The target is a VOC family protein from Micromonospora globbae.

Target sequence: MTVSNGVTWFEIGTERPDEAQRFYGDVFGWRFTEEGGGGATYRTTEAADGGIGGAIRGTDGAASTYAIFYVQVTDVEETCRRVEAAGGAVVVPAKTNPNGLTSAHLRDPAGNRFGVFTPPPAPGA

Starting nanobody, numbered sequentially along its chain: EVQLVESGGGLVQTGDSLRLSCAASGSTFGIEFMAWFRQAPGKQRELVARVDSDGVASYADFAKVRFTISRDTAKQTVYLQMSSLRPEDTAVYYCAVFKGMIMYWGQGTQVTVSS

A model of the two together, with the target as the first chain:
Amino acid sequence: MTVSNGVTWFEIGTERPDEAQRFYGDVFGWRFTEEGGGGATYRTTEAADGGIGGAIRGTDGAASTYAIFYVQVTDVEETCRRVEAAGGAVVVPAKTNPNGLTSAHLRDPAGNRFGVFTPPPAPGA
Amino acid sequence: EVQLVESGGGLVQTGDSLRLSCAASGSTFGIEFMAWFRQAPGKQRELVARVDSDGVASYADFAKVRFTISRDTAKQTVYLQMSSLRPEDTAVYYCAVFKGMIMYWGQGTQVTVSS
């Protein structure tokens, strides 16, 4: 599998995901699908025409908001180390979900938040 | 959304072959890989095989010898050729597609291998 370090996803973090969904729906016509269980804290969209898709994530107990891109990388843990060595910081440490996808949130030296992820690994990779 | 439709499951005897088929439709641009998983009664869902956008196939150890995954990119269709089937291969077989940061799943097709 060849990884290009490309931007392939976006995420909008908000404590008011219903309002965000209405806003992006009204302004851009984006349609959303609710992922996971009740409360629907993660909602995905193709946005428009076959481009980069993304999600609205409801944030818990924090008044923080963000609008970030995700870079698809080969190794999230190594990327986190490289970001720190280059003057950035880790905001949300690497976490692997049950399907094997690993992701993290990072900050560049100026404080801009972005995400990285690695798809579920291939068997025997 | 990506919609996935599996076909080709059924009841077969030990030693038979079976070909599963899965067509992806809807928003299929940017698919990173297509895959087959299976889930036997009382077991966790497990990867059988996957094929990435470059056509590189990868297999779980149990599938390496007897199963072949292939992909028709023009039709966004993935196939699983299963040979020398055993009762242990009895399971619901699920088509899956990974795109963006999301795994999309089909409804599954039952494969039953009688002794």
């Amino acid at each position: 599998m060849t990884v290009s370090n490309g931007v392939t996803w976006f995420e909008i973090g908000t404590e008011r995901p219903d309002e965000a969904q209405r806003f992006y729906g009204d302004v851009f016509g984006w349609r959303f699908t609710e992922e996971g269980g009740g409360g629907a804290t993660y909602r995905t969209t193709e946005a428009a025409d076959g481009g980069i898709g993304g999600a609205i994530r409801g944030t818990d107990g924090a008044a923080s908001t963000y609008a970030i891109f995700y870079v698809q990388v080969t190794d999230v843990e190594e990327t986190c180390r490289r970001v720190e060595a280059a003057g950035g910081a880790v905001v949300v440490p690497a976490k692997t979900n049950p399907n094997g996808l690993t992701s993290a949130h990072l900050r560049d030296p100026a404080g801009n938040r972005f995400g990285v992820f690695t798809p579920p690994p291939a068997p025997g990779a | 959304e990506v919609q996935l439709v599996e076909s080709g499951g059924g009841l077969v005897q030990t030693g038979d072959s079976l070909r599963l088929s899965c067509a992806a439709s809807g928003s299929t641009f940017g698919i990173e890989f297509m895959a087959w998983f299976r889930q036997a009664p009382g077991k966790q869902r497990e990867l059988v095989a996957r094929v990435d956008s470059d056509g590189v196939a990868s297999y779980a150890d149990f599938a390496k010898v007897r199963f072949t995954i292939s992909r028709d990119t023009a039709k966004q269709t993935v196939y699983l050729q299963m040979s020398s089937l055993r009762p242990e291969d009895t399971a619901v077989y699920y088509c899956a597609v990974f795109k963006g940061m999301i795994m999309y799943w089909g409804q599954g097709t039952q494969v039953t291998v009688s002794s």

All structures here are computed, and every change in binding is a prediction from the modelled interface rather than a measurement.

The first candidate changes the binder's glutamate 32 to glutamine in CDR1 and aspartate 54 to leucine in CDR2. Glu32 hydrogen-bonds to target Gln72 and rests against Met1 and Pro119, while Asp54 only grazes target Thr2. Predicted affinity is about unchanged, so the starting design remains the baseline. Gln32 loses the packing but keeps the hydrogen bond, which evidently needs no charge, and Leu54 just brushes target Met1.

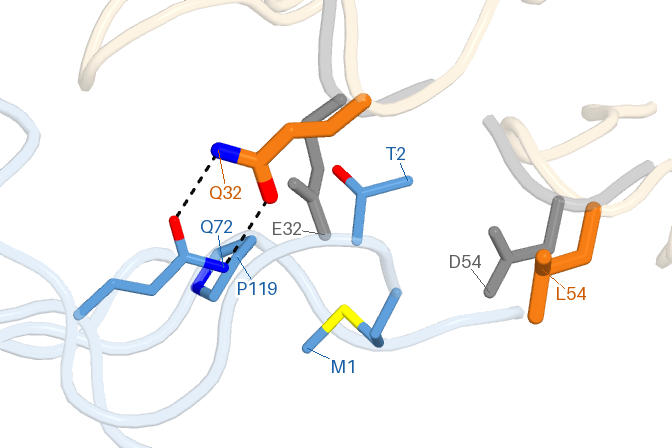
Glutamate 32 to glutamine and aspartate 54 to leucine, with old side chains gray, new ones orange, and target Met1, Thr2, Gln72 and Pro119 blue. These views use one predicted model apiece and draw its polar contacts as dashes; a bond that most other predictions lack is treated as absent in the text.

Next come serine 27 to arginine in CDR1 and tyrosine 104 to lysine in CDR3. Ser27 lies against target Glu46, which Tyr104 scarcely reaches. This candidate is expected to be a stronger binder and becomes the baseline. Arg27 keeps the Glu46 contact and hydrogen-bonds to the target's Ala48 backbone, while Lys104 forms a salt bridge with target Glu35. Positive charge plausibly suits this acidic surface, though either edit could be responsible.

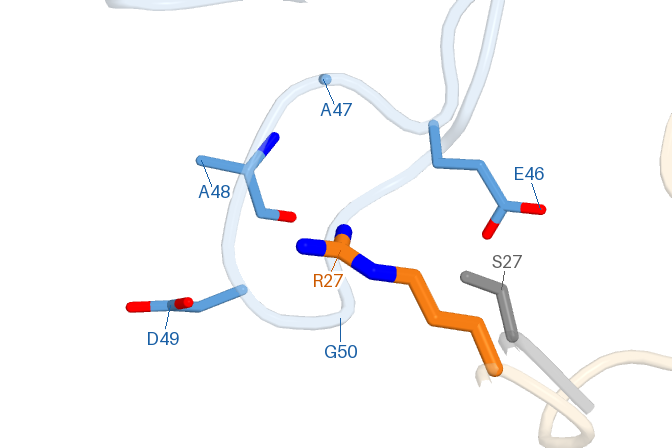
Serine 27 to arginine, beside target residues Glu46 through Gly50.

Phenylalanine 33 to methionine in CDR1 is paired with aspartate 52 to asparagine in CDR2. Phe33 sits against target Pro120, and Asp52 has no stable partner. Predicted affinity falls sharply. Met33 makes no lasting contact, Asn52 only skims target Met1 and Thr2, and binder Glu32 loses target Gln72 and Pro119. Aromatic rings stack well on proline, so the missing ring is the likelier cause.

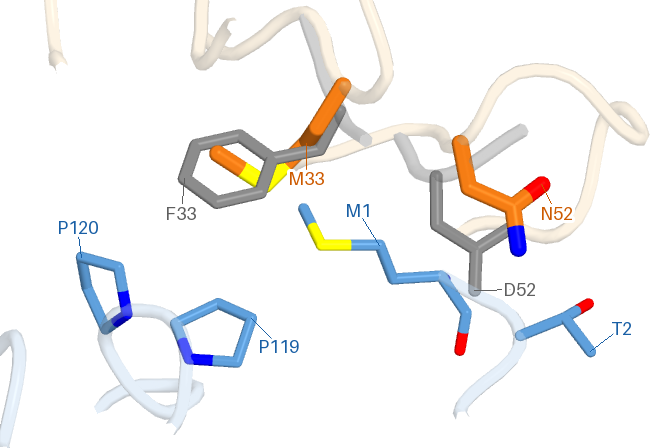
Phenylalanine 33 to methionine and aspartate 52 to asparagine, near target Met1, Thr2, Pro119 and Pro120.

Aspartate 52 to glutamate lengthens that same unpartnered binder side chain. The candidate scores level with the baseline and is not kept. Glu52 hardly reaches target Ala122, so the extra length seems to add little.

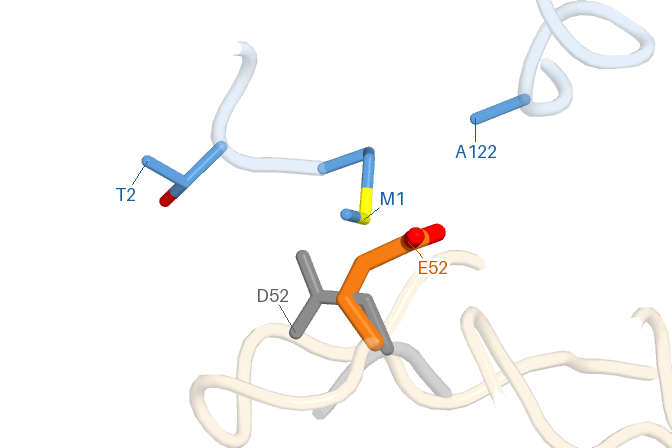
Aspartate 52 to glutamate, near target Met1, Thr2 and Ala122.

In CDR3, methionine 101 to leucine alters a residue nestled among the target's Trp9, Tyr70, Leu101 and Phe117, a hydrophobic patch on its strands. The edit is computed to be strongly unfavorable. The new leucine touches the same four residues, so the contacts do not explain the loss. Its branched shape may fit less easily in this baseline than flexible methionine.

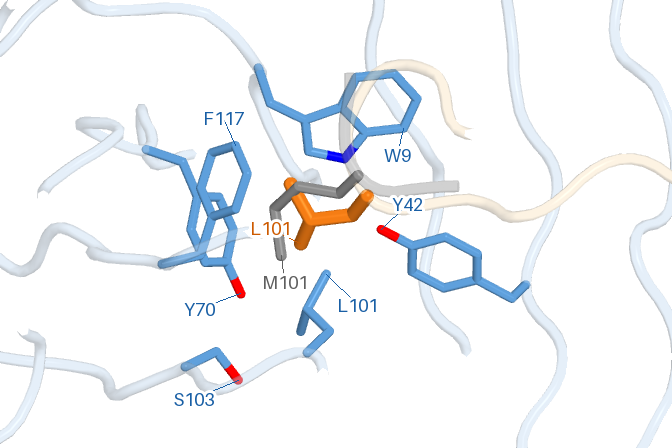
Methionine 101 to leucine, among target Trp9, Tyr70, Leu101 and Phe117.

Another candidate combines aspartate 54 to glycine with phenylalanine 98 to tyrosine in CDR3. Asp54 is marginal to the interface, whereas Phe98 lies against target Leu101, Pro119 and Pro120. It scores below the baseline. Tyr98 keeps those partners, and Gly54 has none. Binder Arg27 gains a salt bridge to target Glu46 and binder Met103 meets target Asn99, but Glu32 again loses its hold on Gln72 and Pro119. The added hydroxyl or a looser CDR2 could be the cause.

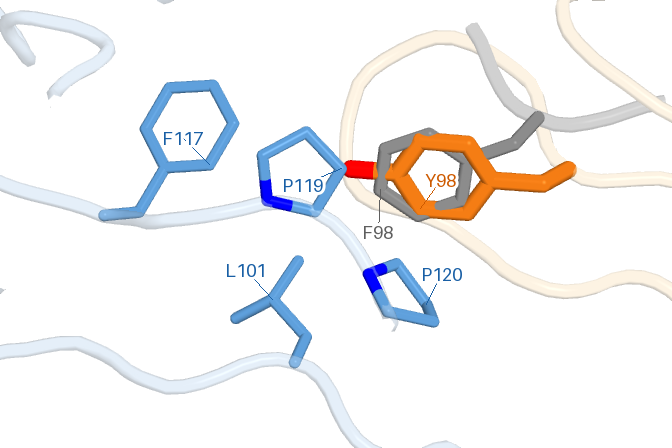
Phenylalanine 98 to tyrosine, beside target Leu101, Phe117, Pro119 and Pro120.

Phenylalanine 98 to proline replaces the ring that covers target Leu101 and the two prolines. A much weaker binder is expected. Pro98 holds no contact, binder Glu32 leaves target Pro119, and binder Ile102 leaves target Trp9. Proline probably both vacates the site and distorts CDR3.

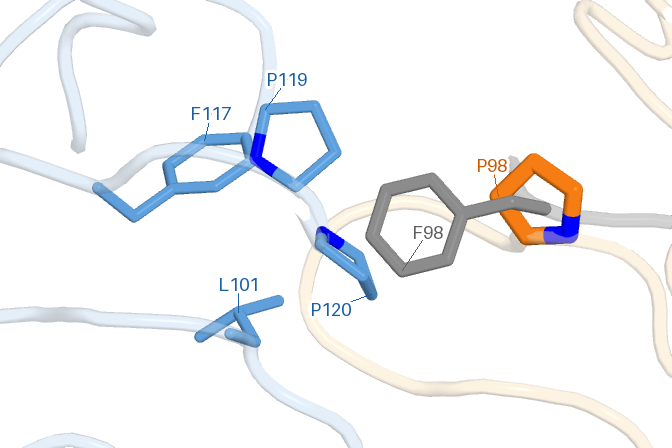
Phenylalanine 98 to proline, beside target Leu101, Phe117, Pro119 and Pro120.

Glycine 100 to leucine adds a side chain where CDR3 lightly touches target Thr8, Trp9 and Phe117. This candidate is far inferior by the score. No reliable binding pose emerges, suggesting that the loop passes too close to the target to accommodate leucine.

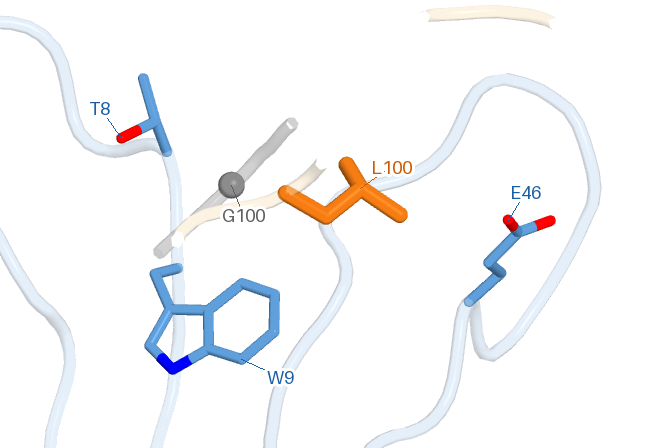
Glycine 100 to leucine, with target Thr8, Trp9 and Glu46.

Aspartate 54 to asparagine removes the charge from the binder residue that grazes target Thr2. Predicted affinity holds steady, and the baseline stands. Asn54 makes the same faint contact, so charge here seems unimportant.

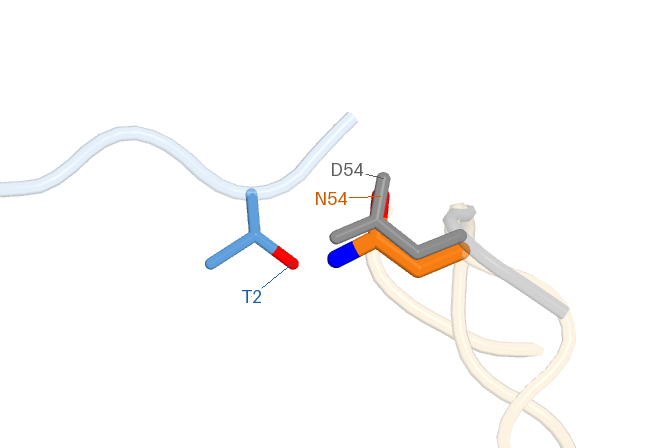
Aspartate 54 to asparagine, near target Thr2.

Phenylalanine 98 to tryptophan enlarges the binder's ring over target Leu101, Pro119 and Pro120. Predicted affinity rises, and the edit enters the baseline. Trp98 retains all three partners and also reaches target Asn99. The broader ring probably covers more of this largely nonpolar surface.

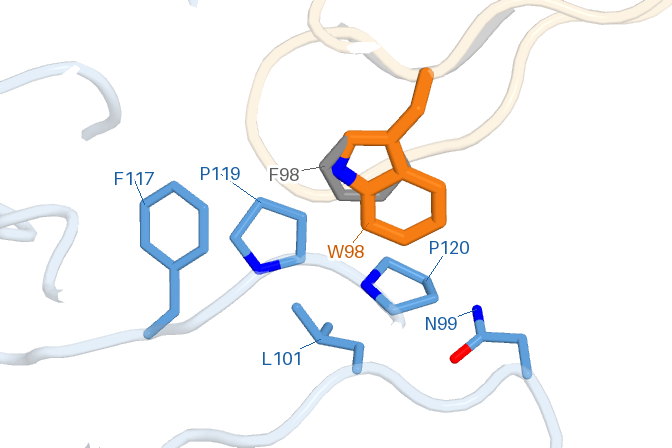
Phenylalanine 98 to tryptophan, with target Asn99, Leu101, Phe117, Pro119 and Pro120.

Methionine 101 to leucine now returns with methionine 103 to tyrosine, also in CDR3. Met101 occupies the hydrophobic patch, while Met103 has no regular partner. The pair is computed to be neutral and is not kept. The leucine preserves the patch contacts, and Tyr103 meets target Asn99. Binder Ile102 shifts from target Trp9 to Glu35 and Tyr42, and binder Lys104 hydrogen-bonds to target Thr44. Leucine's earlier cost thus appears to depend on context, with Tyr103 or Trp98 perhaps offsetting it.

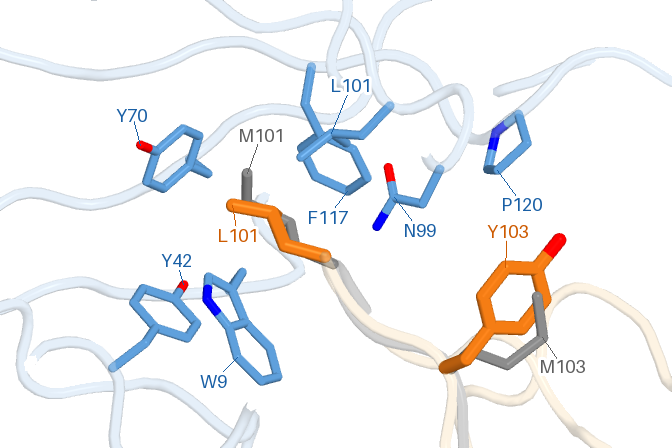
Methionine 101 to leucine and methionine 103 to tyrosine, with target Trp9, Tyr70, Asn99, Leu101 and Phe117.

Phenylalanine 33 to tyrosine adds a hydroxyl to the binder ring resting on target Pro120. The candidate scores far below the baseline. It has no dependable pose, so contacts offer no explanation, but the site may lack room or a partner for the hydroxyl.

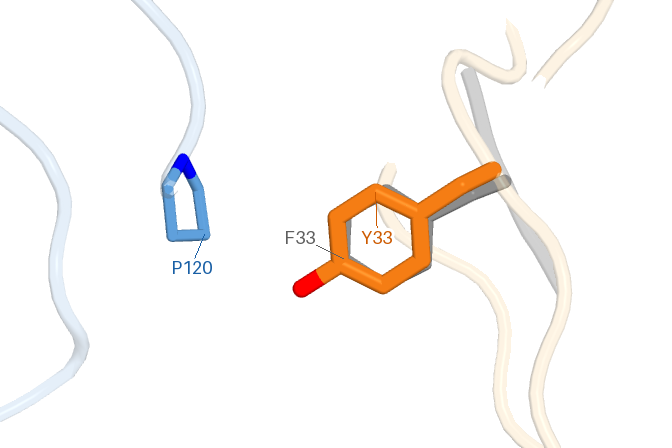
Phenylalanine 33 to tyrosine, with target Pro120.

Arginine 27 to serine restores a starting residue, alongside methionine 103 to tyrosine. In this baseline Arg27 lies against target Glu46, hydrogen-bonds to the Glu46 and Ala48 backbone, and forms a salt bridge with Asp49; Met103 still lacks a partner. The candidate is superior by the score, and both edits carry forward. Ser27 hydrogen-bonds to Glu46, and Tyr103 settles against target Pro120. Another ring on proline may help, although the edits are not separated. Despite its many contacts, arginine appears dispensable.

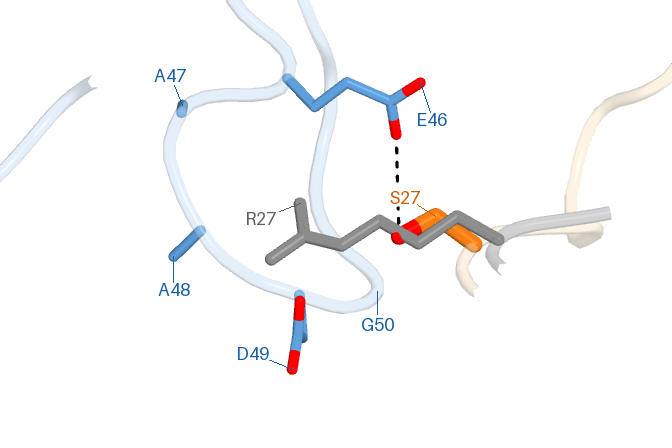
Arginine 27 to serine, beside target residues Glu46 through Gly50.

Glycine 100 to serine places a small polar group where the binder skirts target Thr8, Trp9 and Phe117. Predicted affinity falls, though less than with leucine. Ser100 hydrogen-bonds to the Thr8 backbone and presses against Trp9. Those gains may not repay the crowding or the loss of glycine's backbone freedom.

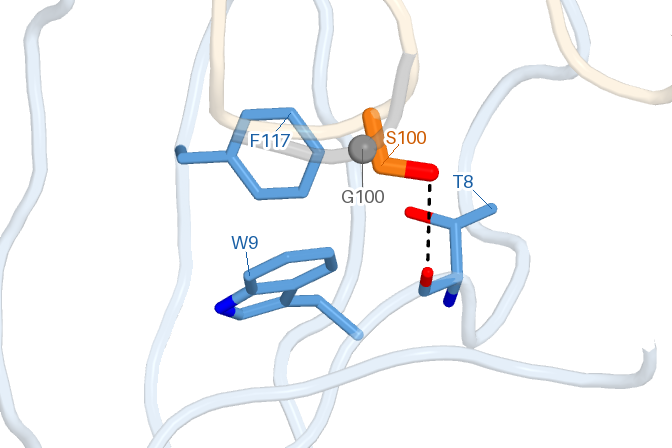
Glycine 100 to serine, with target Thr8, Trp9 and Phe117.

Arginine 50 to isoleucine in CDR2 comes with lysine 99 to arginine in CDR3. Arg50 hydrogen-bonds to the backbone of target Pro120 and Pro121 and lies along Ala122 and Pro123, while Lys99 forms a salt bridge with target Glu46. The pair is computed to be highly unfavorable. The binder adopts a different pose, with Ile50 against target Met1, and Arg99 touching target Glu46 and bonding to the Glu46 and Gly51 backbone. Isoleucine cannot donate side-chain hydrogen bonds, which may release the target's proline-rich tail, but Arg99 could also contribute.

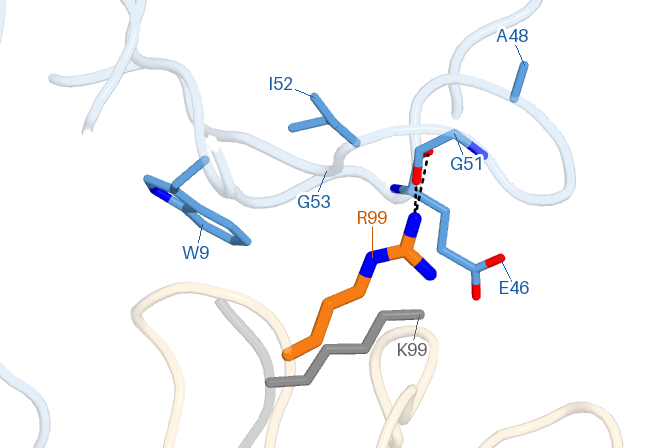
Lysine 99 to arginine, with target Trp9, Glu46 and Gly51.

Serine 53 to aspartate in CDR2 accompanies tyrosine 103 to tryptophan. Ser53 brushes target Met1, and Tyr103 rests on target Pro120. Predicted affinity drops steeply. Asp53 finds no partner, Trp103 only skims target Asn99 and Pro120, and target Pro119 trades binder Glu32 for Phe33. The larger ring may fit poorly, or the added charge may be unwelcome.

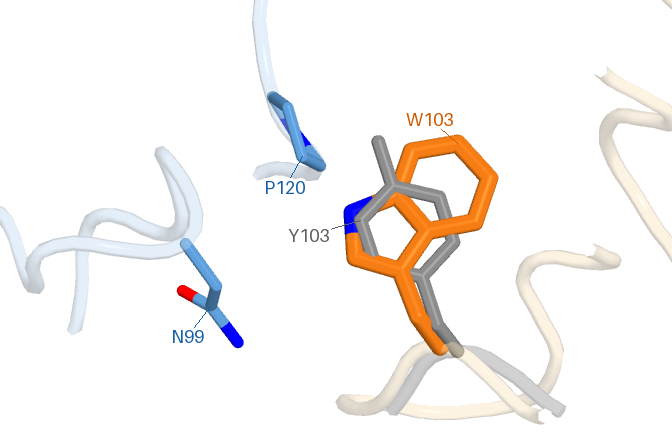
Tyrosine 103 to tryptophan, near target Asn99 and Pro120.

Arginine 50 to serine is combined with isoleucine 102 to phenylalanine in CDR3. Arg50 holds the target's tail, and Ile102 lies against target Trp9 and Thr44. This is expected to be a far weaker binder, and no convincing pose is found. Losing Arg50 is again a plausible cause, though phenylalanine might also crowd its site.

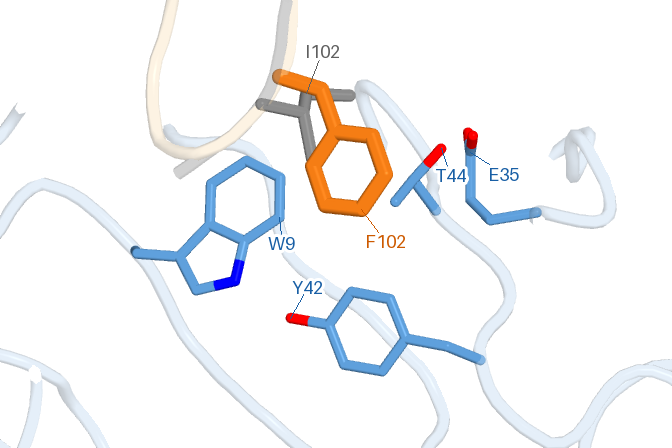
Isoleucine 102 to phenylalanine, with target Trp9, Glu35, Tyr42 and Thr44.

Alanine 57 to isoleucine in CDR2 joins isoleucine 102 to glutamine. Ala57 has no steady partner, while Ile102 touches target Trp9 and Thr44. The candidate is inferior by the score. Ile57 remains out of contact, and Gln102 keeps Thr44 but exchanges Trp9 for a hydrogen bond to target Glu35. That exposed bond may be worth less than the nonpolar packing, although an indirect effect of Ile57 remains possible.

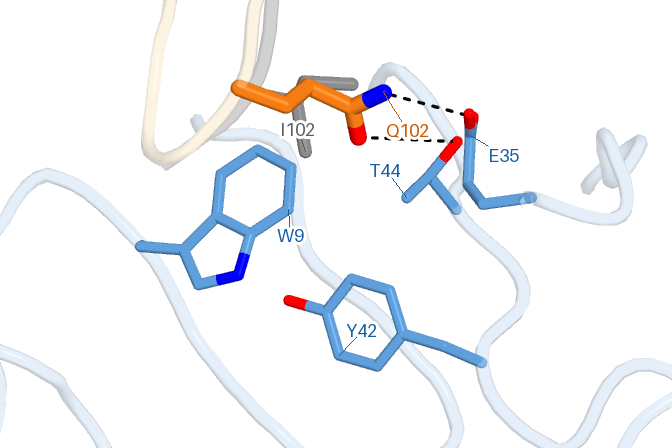
Isoleucine 102 to glutamine, with target Trp9, Glu35, Tyr42 and Thr44.

The best design carries phenylalanine 98 to tryptophan, methionine 103 to tyrosine and tyrosine 104 to lysine. It scores far above the start, with a confidently modelled interface, though Lys104 no longer shows its salt bridge.

Best design: EVQLVESGGGLVQTGDSLRLSCAASGSTFGIEFMAWFRQAPGKQRELVARVDSDGVASYADFAKVRFTISRDTAKQTVYLQMSSLRPEDTAVYYCAVWKGMIYKWGQGTQVTVSS

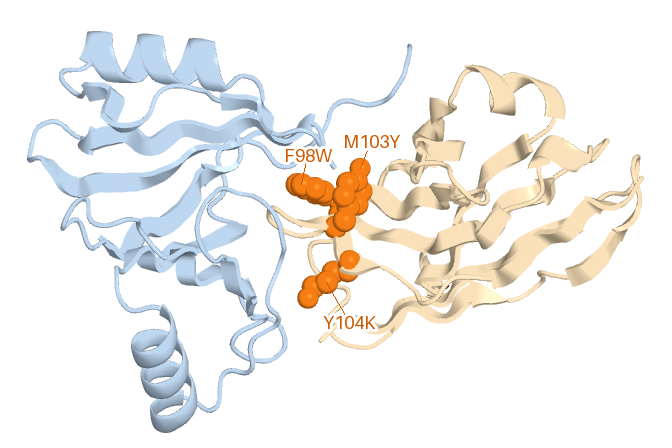
The whole final complex, target pale blue and binder pale orange, with side chains that differ from the start as orange spheres.

For this target, the predictions favor aromatic rings around its Pro119 and Pro120: tryptophan at binder position 98, phenylalanine at 33 and probably tyrosine at 103. They favor methionine at binder 101 and nonpolar isoleucine at 102 on the patch around target Trp9, with glycine at 100 allowing a close approach. The preferred polar contacts are binder Arg50 on the tail's backbone, binder Lys99 and Ser27 at target Glu46, and a hydrogen-bonding residue at binder 32 for target Gln72. Binder positions 52 and 54 tolerate conservative changes but offer little. The predictions argue against a side chain at 100, proline at 98, tyrosine at 33 and, less certainly, replacing Arg50 or the ring at 33.